Scientist: Which surface of the target, barrier-to-autointegration factor-like protein, does this minibinder cover?

Target: ELTPRLRAFLSEPIGEKDVSWVDGVSHQLAINLITKGFNKAYILLGQFLLMHKNEAEFQKWLIYCCGATEYEAQQSSNCLKEWCACFL

Starting binder: PPKTAEEIIKEARERVALYKEKKTREEANKLIDEIVADWEKKNTAPGALEKALGGVVTLFLAFMN

Co-folded model of the target and the binder:
């Protein structure tokens, strides 16, 4: 169940990693997020927390506001959920 | 030198205190309380708390602009 990318993301606190380090964030999605001011993984984490860890609402926001595919939204949401489970 | 959890929380609340509207300050502090409570139960690295609160407060500040 853990991809290598997700495993790497969970292996340490989020730090100052770029948003592209979040599993499921493709190069194109990263560009879109950076344009909106979400250039760091911890800022995208903040969005997830603002939405009270509501995976469905977070995925909807990624798809409709940031141009994510359903797959990207599901993977990114899972990545942040698992990070929170490990560290929060 | 790494910040303590106490310092991290204090800084987050100080940043929230700068918000113009009382309702916004209350909402941000409520979310901070929830995050801190969850983090304390797991007692993980303070750096994780720092990034979680940092992300949230950054977005609240952007919301005020």
């Amino acid at each position: 169940e853990l991809t290598p990318r997700l495993r790497a993301f969970l292996s340490e606190p989020i730090g100052e990693k770029d948003v592209s380090w979040v599993d499921g964030v493709s190069h194109q999605l990263a560009i879109n997020l950076i344009t909106k001011g979400f250039n760091k993984a911890y800022i995208l984490l903040g969005q997830f927390l603002l939405m009270h860890k509501n995976e469905a609402e977070f995925q909807k926001w990624l798809i409709y506001c940031c141009g994510a595919t359903e797959y990207e939204a599901q993977q990114s949401s899972n990545c942040l959920k698992e990070w929170c489970a490990c560290f929060l | 030198p790494p910040k303590t959890a106490e310092e991290i929380i204090k800084e987050a609340r100080e940043r929230v205190a700068l918000y113009k509207e009382k309702k916004t300050r209350e909402e941000a502090n409520k979310l901070i309380d929830e995050i801190v409570a969850d983090w304390e139960k797991k007692n993980t690295a303070p750096g994780a708390l720092e990034k979680a609160l940092g992300g949230v407060v950054t977005l609240f500040l952007a919301f005020m602009n």

Colleague: A largely hydrophobic patch of helices and neighbouring loops, including the target's C-terminal end. Every structure and binding outcome here is computed, not measured. Substituted residues are always the binder's, and their contact partners the target's.

Scientist: The first candidate has asparagine in place of Lys42, phenylalanine for Ala52 and isoleucine for Leu59. The first two originals touch the target's tail, and Leu59 the patch around Ile43. Is binding strength sacrificed?

Colleague: Yes, predicted strength falls sharply. No reliable pose emerges, so the cause stays unclear.

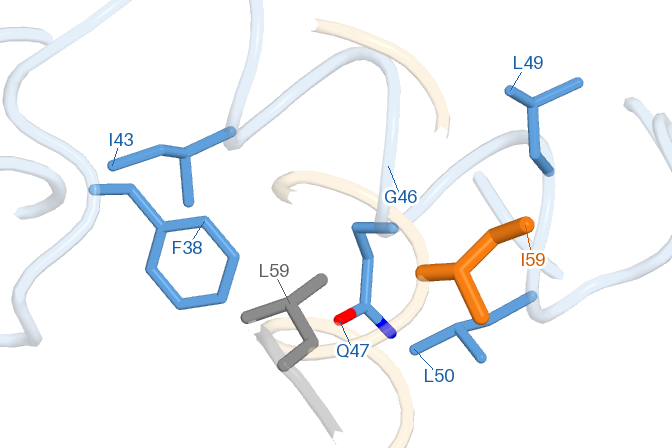
Isoleucine (orange) in place of Leu59 (gray), overlaid on the starting pose near target Phe38, Ile43 and Leu50 (blue). Here and below, any dashes link polar atoms that lie close in one sampled model; the discussion ignores those that don't recur across predictions.

Scientist: Take phenylalanine in place of Trp39, glutamate for Gly47 and leucine for Val56. Trp39 touches Leu88, Val56 touches Leu49, and Gly47 has no steady partner. Does recognition improve?

Colleague: Yes, predicted recognition improves, making this the current lead. Leu56 reaches Leu49 and Leu50, while Phe39 grazes the tail and Glu47 brushes Pro13 and Gly15. Broader coverage may help, but no substitution is isolated.

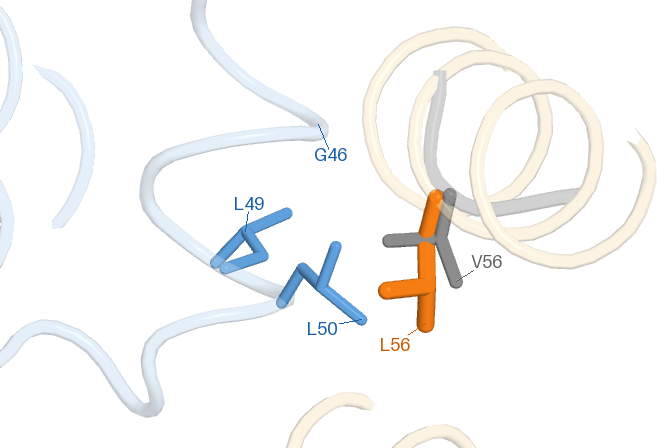
Leucine in place of Val56, near target Leu49 and Leu50.

Scientist: How would you classify tyrosine in place of Asp38, which pairs with Lys53, plus isoleucine for Phe63, which grazes Gln47 and Leu50?

Colleague: Strongly affinity-reducing in the prediction, with no dependable pose. Tyrosine cannot keep that salt bridge, a plausible cost.

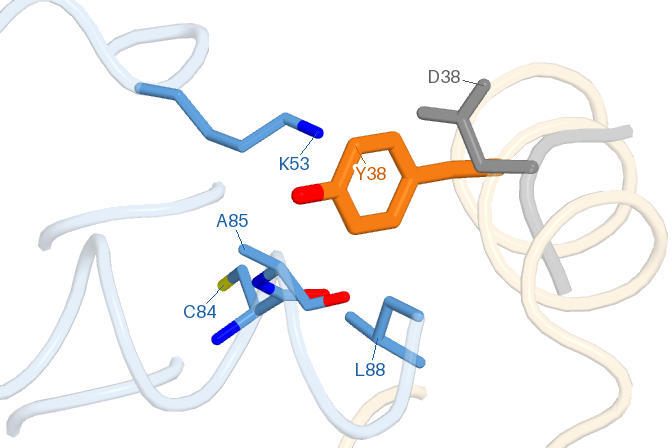
Tyrosine in place of Asp38, overlaid on the lead's pose near target Lys53.

Scientist: Neither Ala17 nor Met64 steadily contacts the target. Do lysine and tyrosine in their respective places make the binder stick better?

Colleague: No, predicted binding stays roughly level, and the lead stands. Tyr64 meets Leu50 without evident benefit; Lys17 finds no partner.

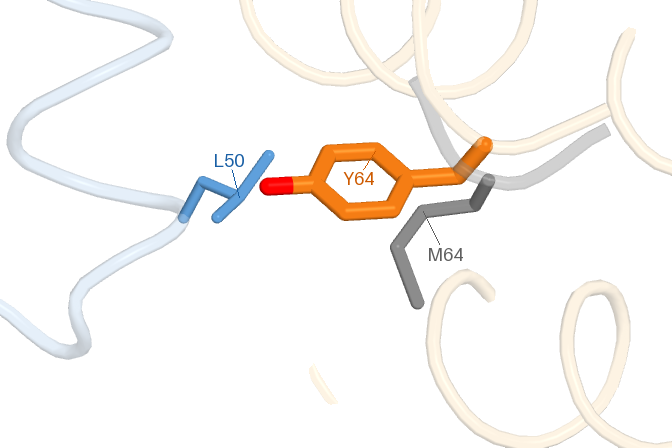
Tyrosine in place of Met64, near target Leu50.

Scientist: Next come tyrosine in place of Ala48, leucine for Gly55 and glutamine for Phe60. Ala48 rests against Trp83 and Phe87, Gly55 skims the helix around Ile43, and Phe60 meets Leu50. Is affinity gained or lost?

Colleague: Much predicted affinity is lost, and the pose is uncertain. Crowding at the small positions or lost hydrophobic packing could be responsible.

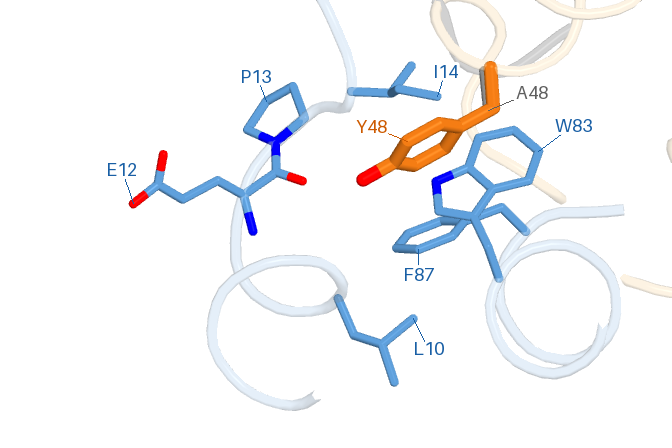
Tyrosine in place of Ala48, overlaid on the lead's pose near target Trp83 and Phe87.

Scientist: Consider tryptophan in place of both Ala48, against that aromatic pair, and Leu56, against Leu49 and Leu50. Does it raise, lower or preserve binding?

Colleague: It greatly lowers predicted binding. No convincing complex forms, perhaps because the rings are too bulky.

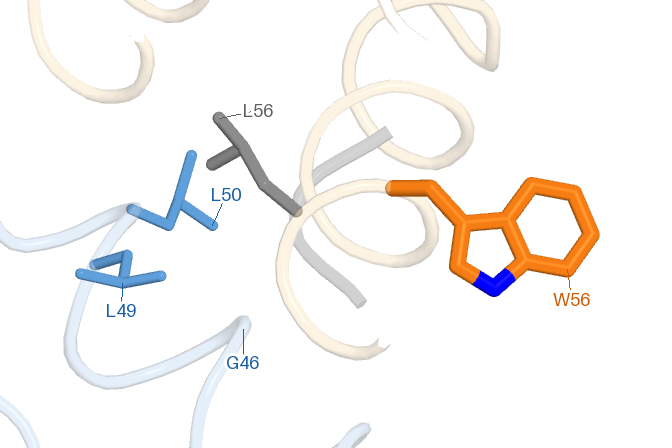
Tryptophan in place of Leu56, overlaid on the lead's pose near target Leu49 and Leu50.

Scientist: What about phenylalanine in place of both Leu31 and Leu56, plus serine for Lys51? Both leucines touch Leu50; Lys51 lies along Ile14, Gly15 and Tyr42 and pairs with Glu16. Is strength sacrificed?

Colleague: Yes, predicted strength drops. Phe31 keeps its predecessor's partners, but Phe56 loses Leu49, and Ser51 gives up the salt bridge and most packing. Either loss could matter.

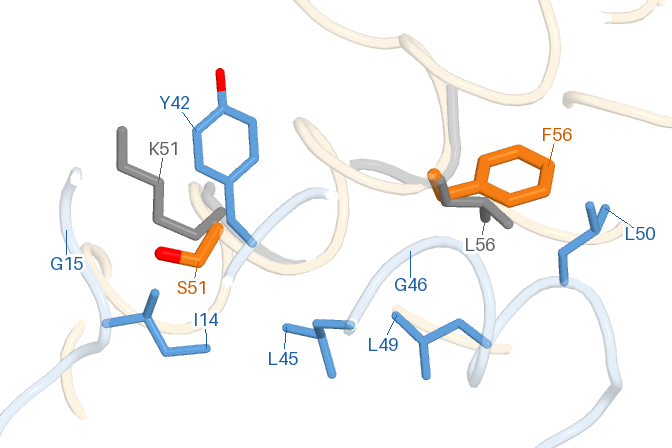
Serine in place of Lys51 and phenylalanine for Leu56, near target Tyr42 and Leu50.

Scientist: Does recognition improve with leucine in place of Lys51, Glu16's partner, and histidine for Phe60, which touches Leu50?

Colleague: No, modelled recognition worsens greatly. Leu51 retains the packing without the salt bridge, and His60 leaves Leu50. Charge pairing and hydrophobic cover probably both count.

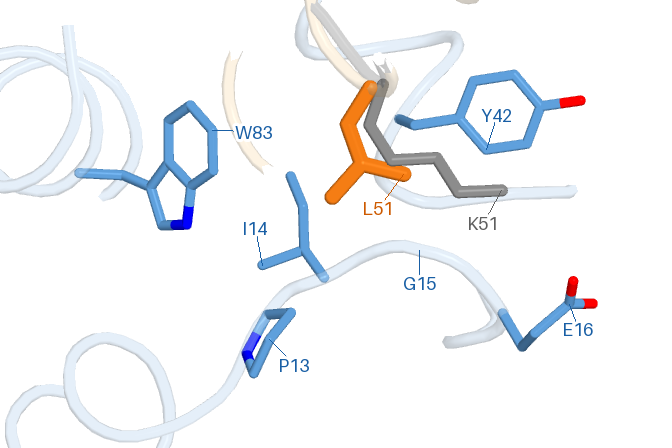
Leucine in place of Lys51, near target Ile14, Glu16 and Tyr42.

Scientist: Classify histidine in place of Ala48, beside Trp83 and Phe87, with valine for Leu56, beside Leu49 and Leu50.

Colleague: Affinity-enhancing, as predicted, so this becomes the current lead. His48 keeps both aromatic partners, Val56 meets Gly46 and Leu49, and binder Glu34 gains a hydrogen bond to target His52. A compact ring may suit the aromatic pair, though valine could share the credit.

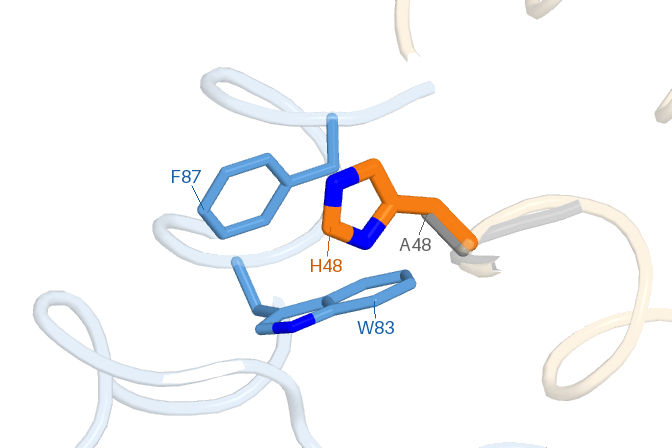
Histidine in place of Ala48, near target Trp83 and Phe87.

Scientist: Does the binder stick better with tyrosine in place of Phe39, which brushes Phe87 and Leu88, and leucine for His48, against the aromatic pair?

Colleague: No, predicted binding is far worse, without a trustworthy pose. Branched leucine may fit poorly, or tyrosine's hydroxyl may be awkward to bury.

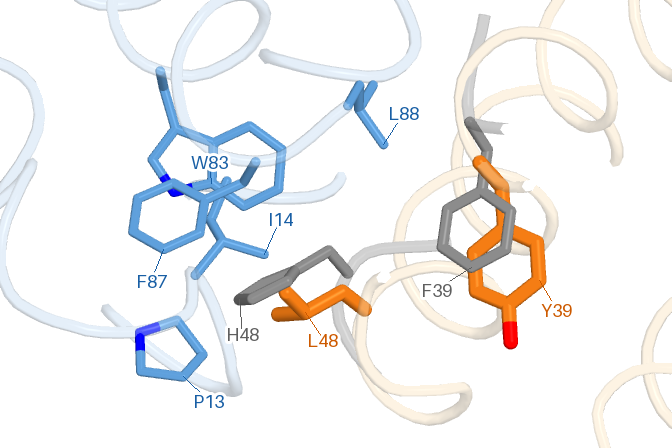
Leucine in place of His48 and tyrosine for Phe39, overlaid on the lead's pose near target Trp83, Phe87 and Leu88.

Scientist: Is affinity gained or lost with leucine in place of Tyr19, which lacks steady target contact, and tryptophan for Phe39, which grazes the tail?

Colleague: Predicted affinity is gained, and this becomes the current lead. Trp39 settles against Leu88, possibly through its larger ring. Leu19 has no partner, so contacts cannot explain any contribution from it.

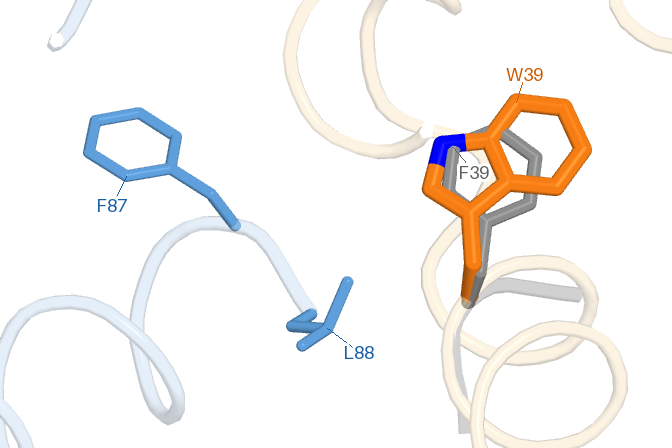
Tryptophan in place of Phe39, near target Phe87 and Leu88.

Scientist: Consider glutamate in place of Lys42, which hydrogen-bonds to the Ala85 and Leu88 backbone, and leucine for Lys51, which pairs with Glu16. What happens to binding?

Colleague: It is predicted to fall. Both replacements still pack, but the hydrogen bonds and salt bridge vanish, suggesting that packing alone cannot compensate.

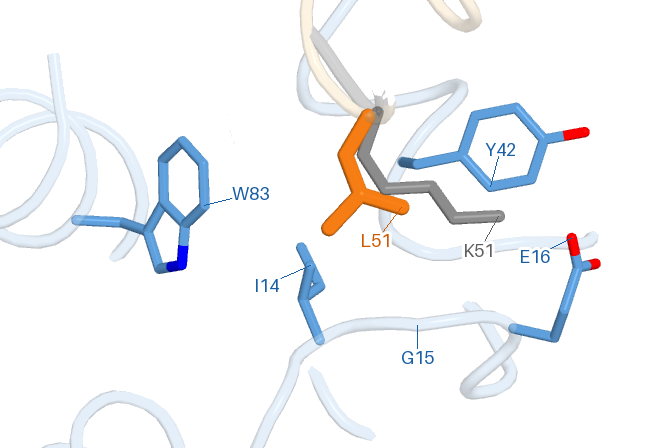
Leucine in place of Lys51, near target Gly15, Glu16 and Tyr42.

Scientist: Is strength sacrificed by isoleucine in place of Thr44, which hydrogen-bonds to Phe87's backbone, and leucine for Ala52, which touches Leu88?

Colleague: Yes, heavily in the model. Ile44 loses the hydrogen bond. Leu52 adds Leu45, Leu49 and Trp83, but binder Ile35 and Trp39 lose Leu88, so its bulk may displace the tail.

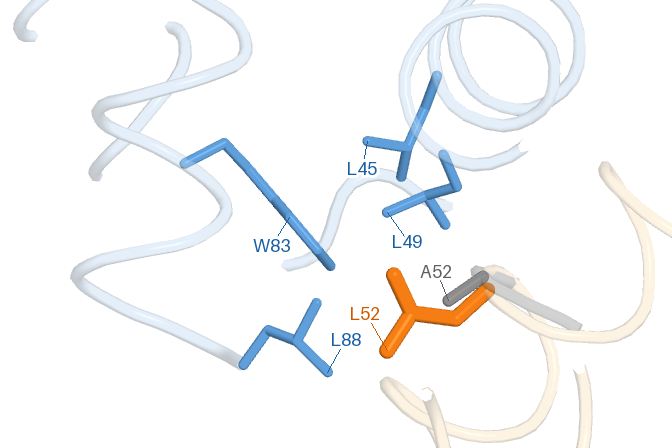
Leucine in place of Ala52, near target Leu45, Leu49, Trp83 and Leu88.

Scientist: Does recognition improve with leucine in place of Gly54, which skims Tyr42, and phenylalanine for Val56, against Gly46 and Leu49?

Colleague: No, predicted recognition worsens. Leu54 meets Tyr42, but Phe56 shifts to Leu50, which binder Leu31 and Met64 lose. The ring may crowd its neighbours out.

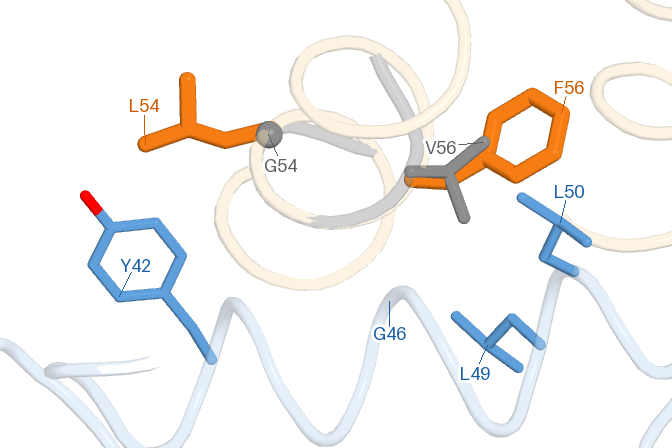
Phenylalanine in place of Val56 and leucine for Gly54, near target Tyr42 and Leu50.

Scientist: Classify methionine in place of Lys51, lysine for Val56 and proline for Leu59. The originals contact Glu16, Leu49 and the Ile43 patch, respectively.

Colleague: Severely affinity-reducing by computation, with no settled pose. A lost salt bridge, a buried charge and a helix-breaking proline are all plausible causes.

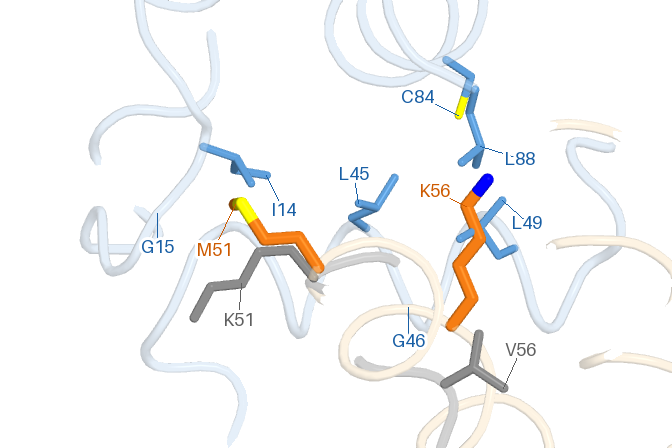
Methionine in place of Lys51 and lysine for Val56, overlaid on the lead's pose near target Ile14 and Leu49.

Scientist: Do arginine in place of Lys42, tryptophan for Thr44 and glutamate for Met64 make it stick better? The first two originals hydrogen-bond to the tail; Met64 now touches Leu50.

Colleague: No, expected binding is worse. Arg42 keeps the hydrogen bonds, but Trp44 only packs against Cys86 and Phe87, and Glu64 leaves Leu50. Those latter changes seem the likelier costs.

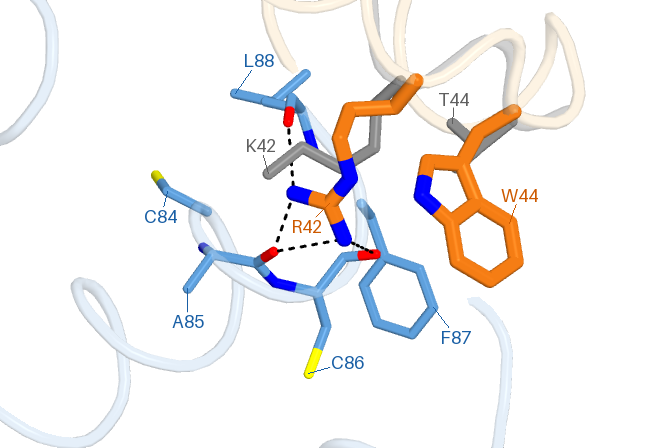
Arginine in place of Lys42 and tryptophan for Thr44, near target Ala85 through Leu88.

Scientist: Is affinity gained or lost with methionine in place of both Lys42 and Glu47, plus tyrosine for Thr44? Glu47 touches Pro13; the others hold the tail.

Colleague: Predicted affinity falls steeply, leaving no credible pose. Removing both side chains that hydrogen-bond to the tail may release it.

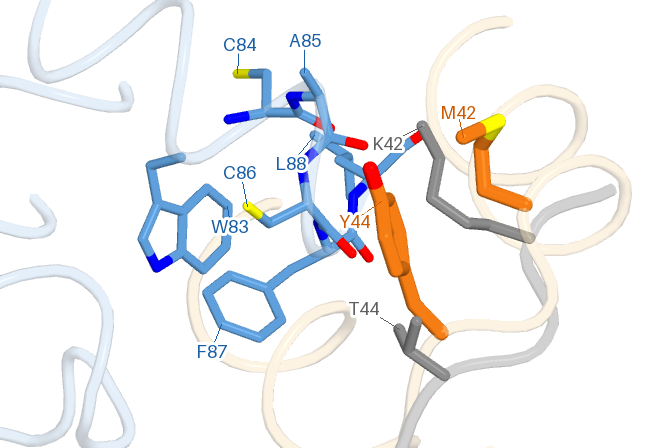
Methionine in place of Lys42 and tyrosine for Thr44, overlaid on the lead's pose near target Ala85 through Leu88.

Scientist: Consider valine in place of Ile32, which has no steady partner, and serine for Thr44, bonded to Phe87's backbone. Is binding raised, lowered or preserved?

Colleague: Roughly preserved in the prediction, so the lead stands. Val32 stays off the target, while Ser44 keeps the packing and hydrogen bond, suggesting the hydroxyl is what matters.

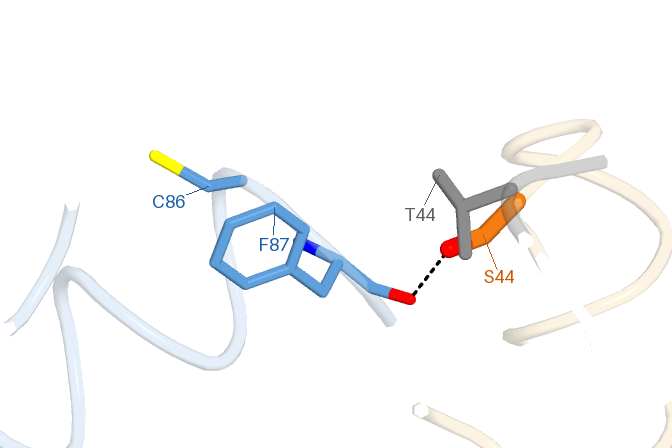
Serine in place of Thr44, near target Cys86 and Phe87.

Scientist: Which candidate ranks highest overall?

Colleague: The one with leucine in place of Tyr19, glutamate for Gly47 and histidine for Ala48, with Trp39 and Val56 back as they began. It is predicted to bind far better than the start.

Its sequence: PPKTAEEIIKEARERVALLKEKKTREEANKLIDEIVADWEKKNTAPEHLEKALGGVVTLFLAFMN

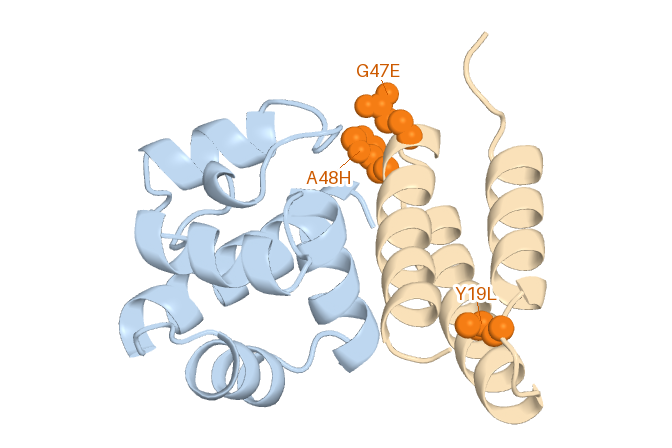
The final complex, with the target pale blue, the binder pale orange and side chains differing from the start as orange spheres.

Scientist: What does this target want from a binder?

Colleague: Substitutions come in groups, so individual preferences are inferences. The predictions favor a hydrophobic face of binder Leu31, Ile35, Val56, Leu59 and Phe60 over the target helix bearing Leu49 and Leu50. They favor Trp39 and a small Ala52 against Leu88, and a compact His48 ring against Trp83 and Phe87, with Glu47 beside Pro13.

Around that face, they favor salt bridges from binder Asp38 to Lys53 and from binder Lys51 to Glu16, plus a positively charged donor at 42 and a small hydroxyl at 44 for the tail's backbone. They disfavor removing those polar links, placing large aromatics at 48 or 56, leucine at 48 or bulk at 52, and putting polar residues or proline into the hydrophobic face.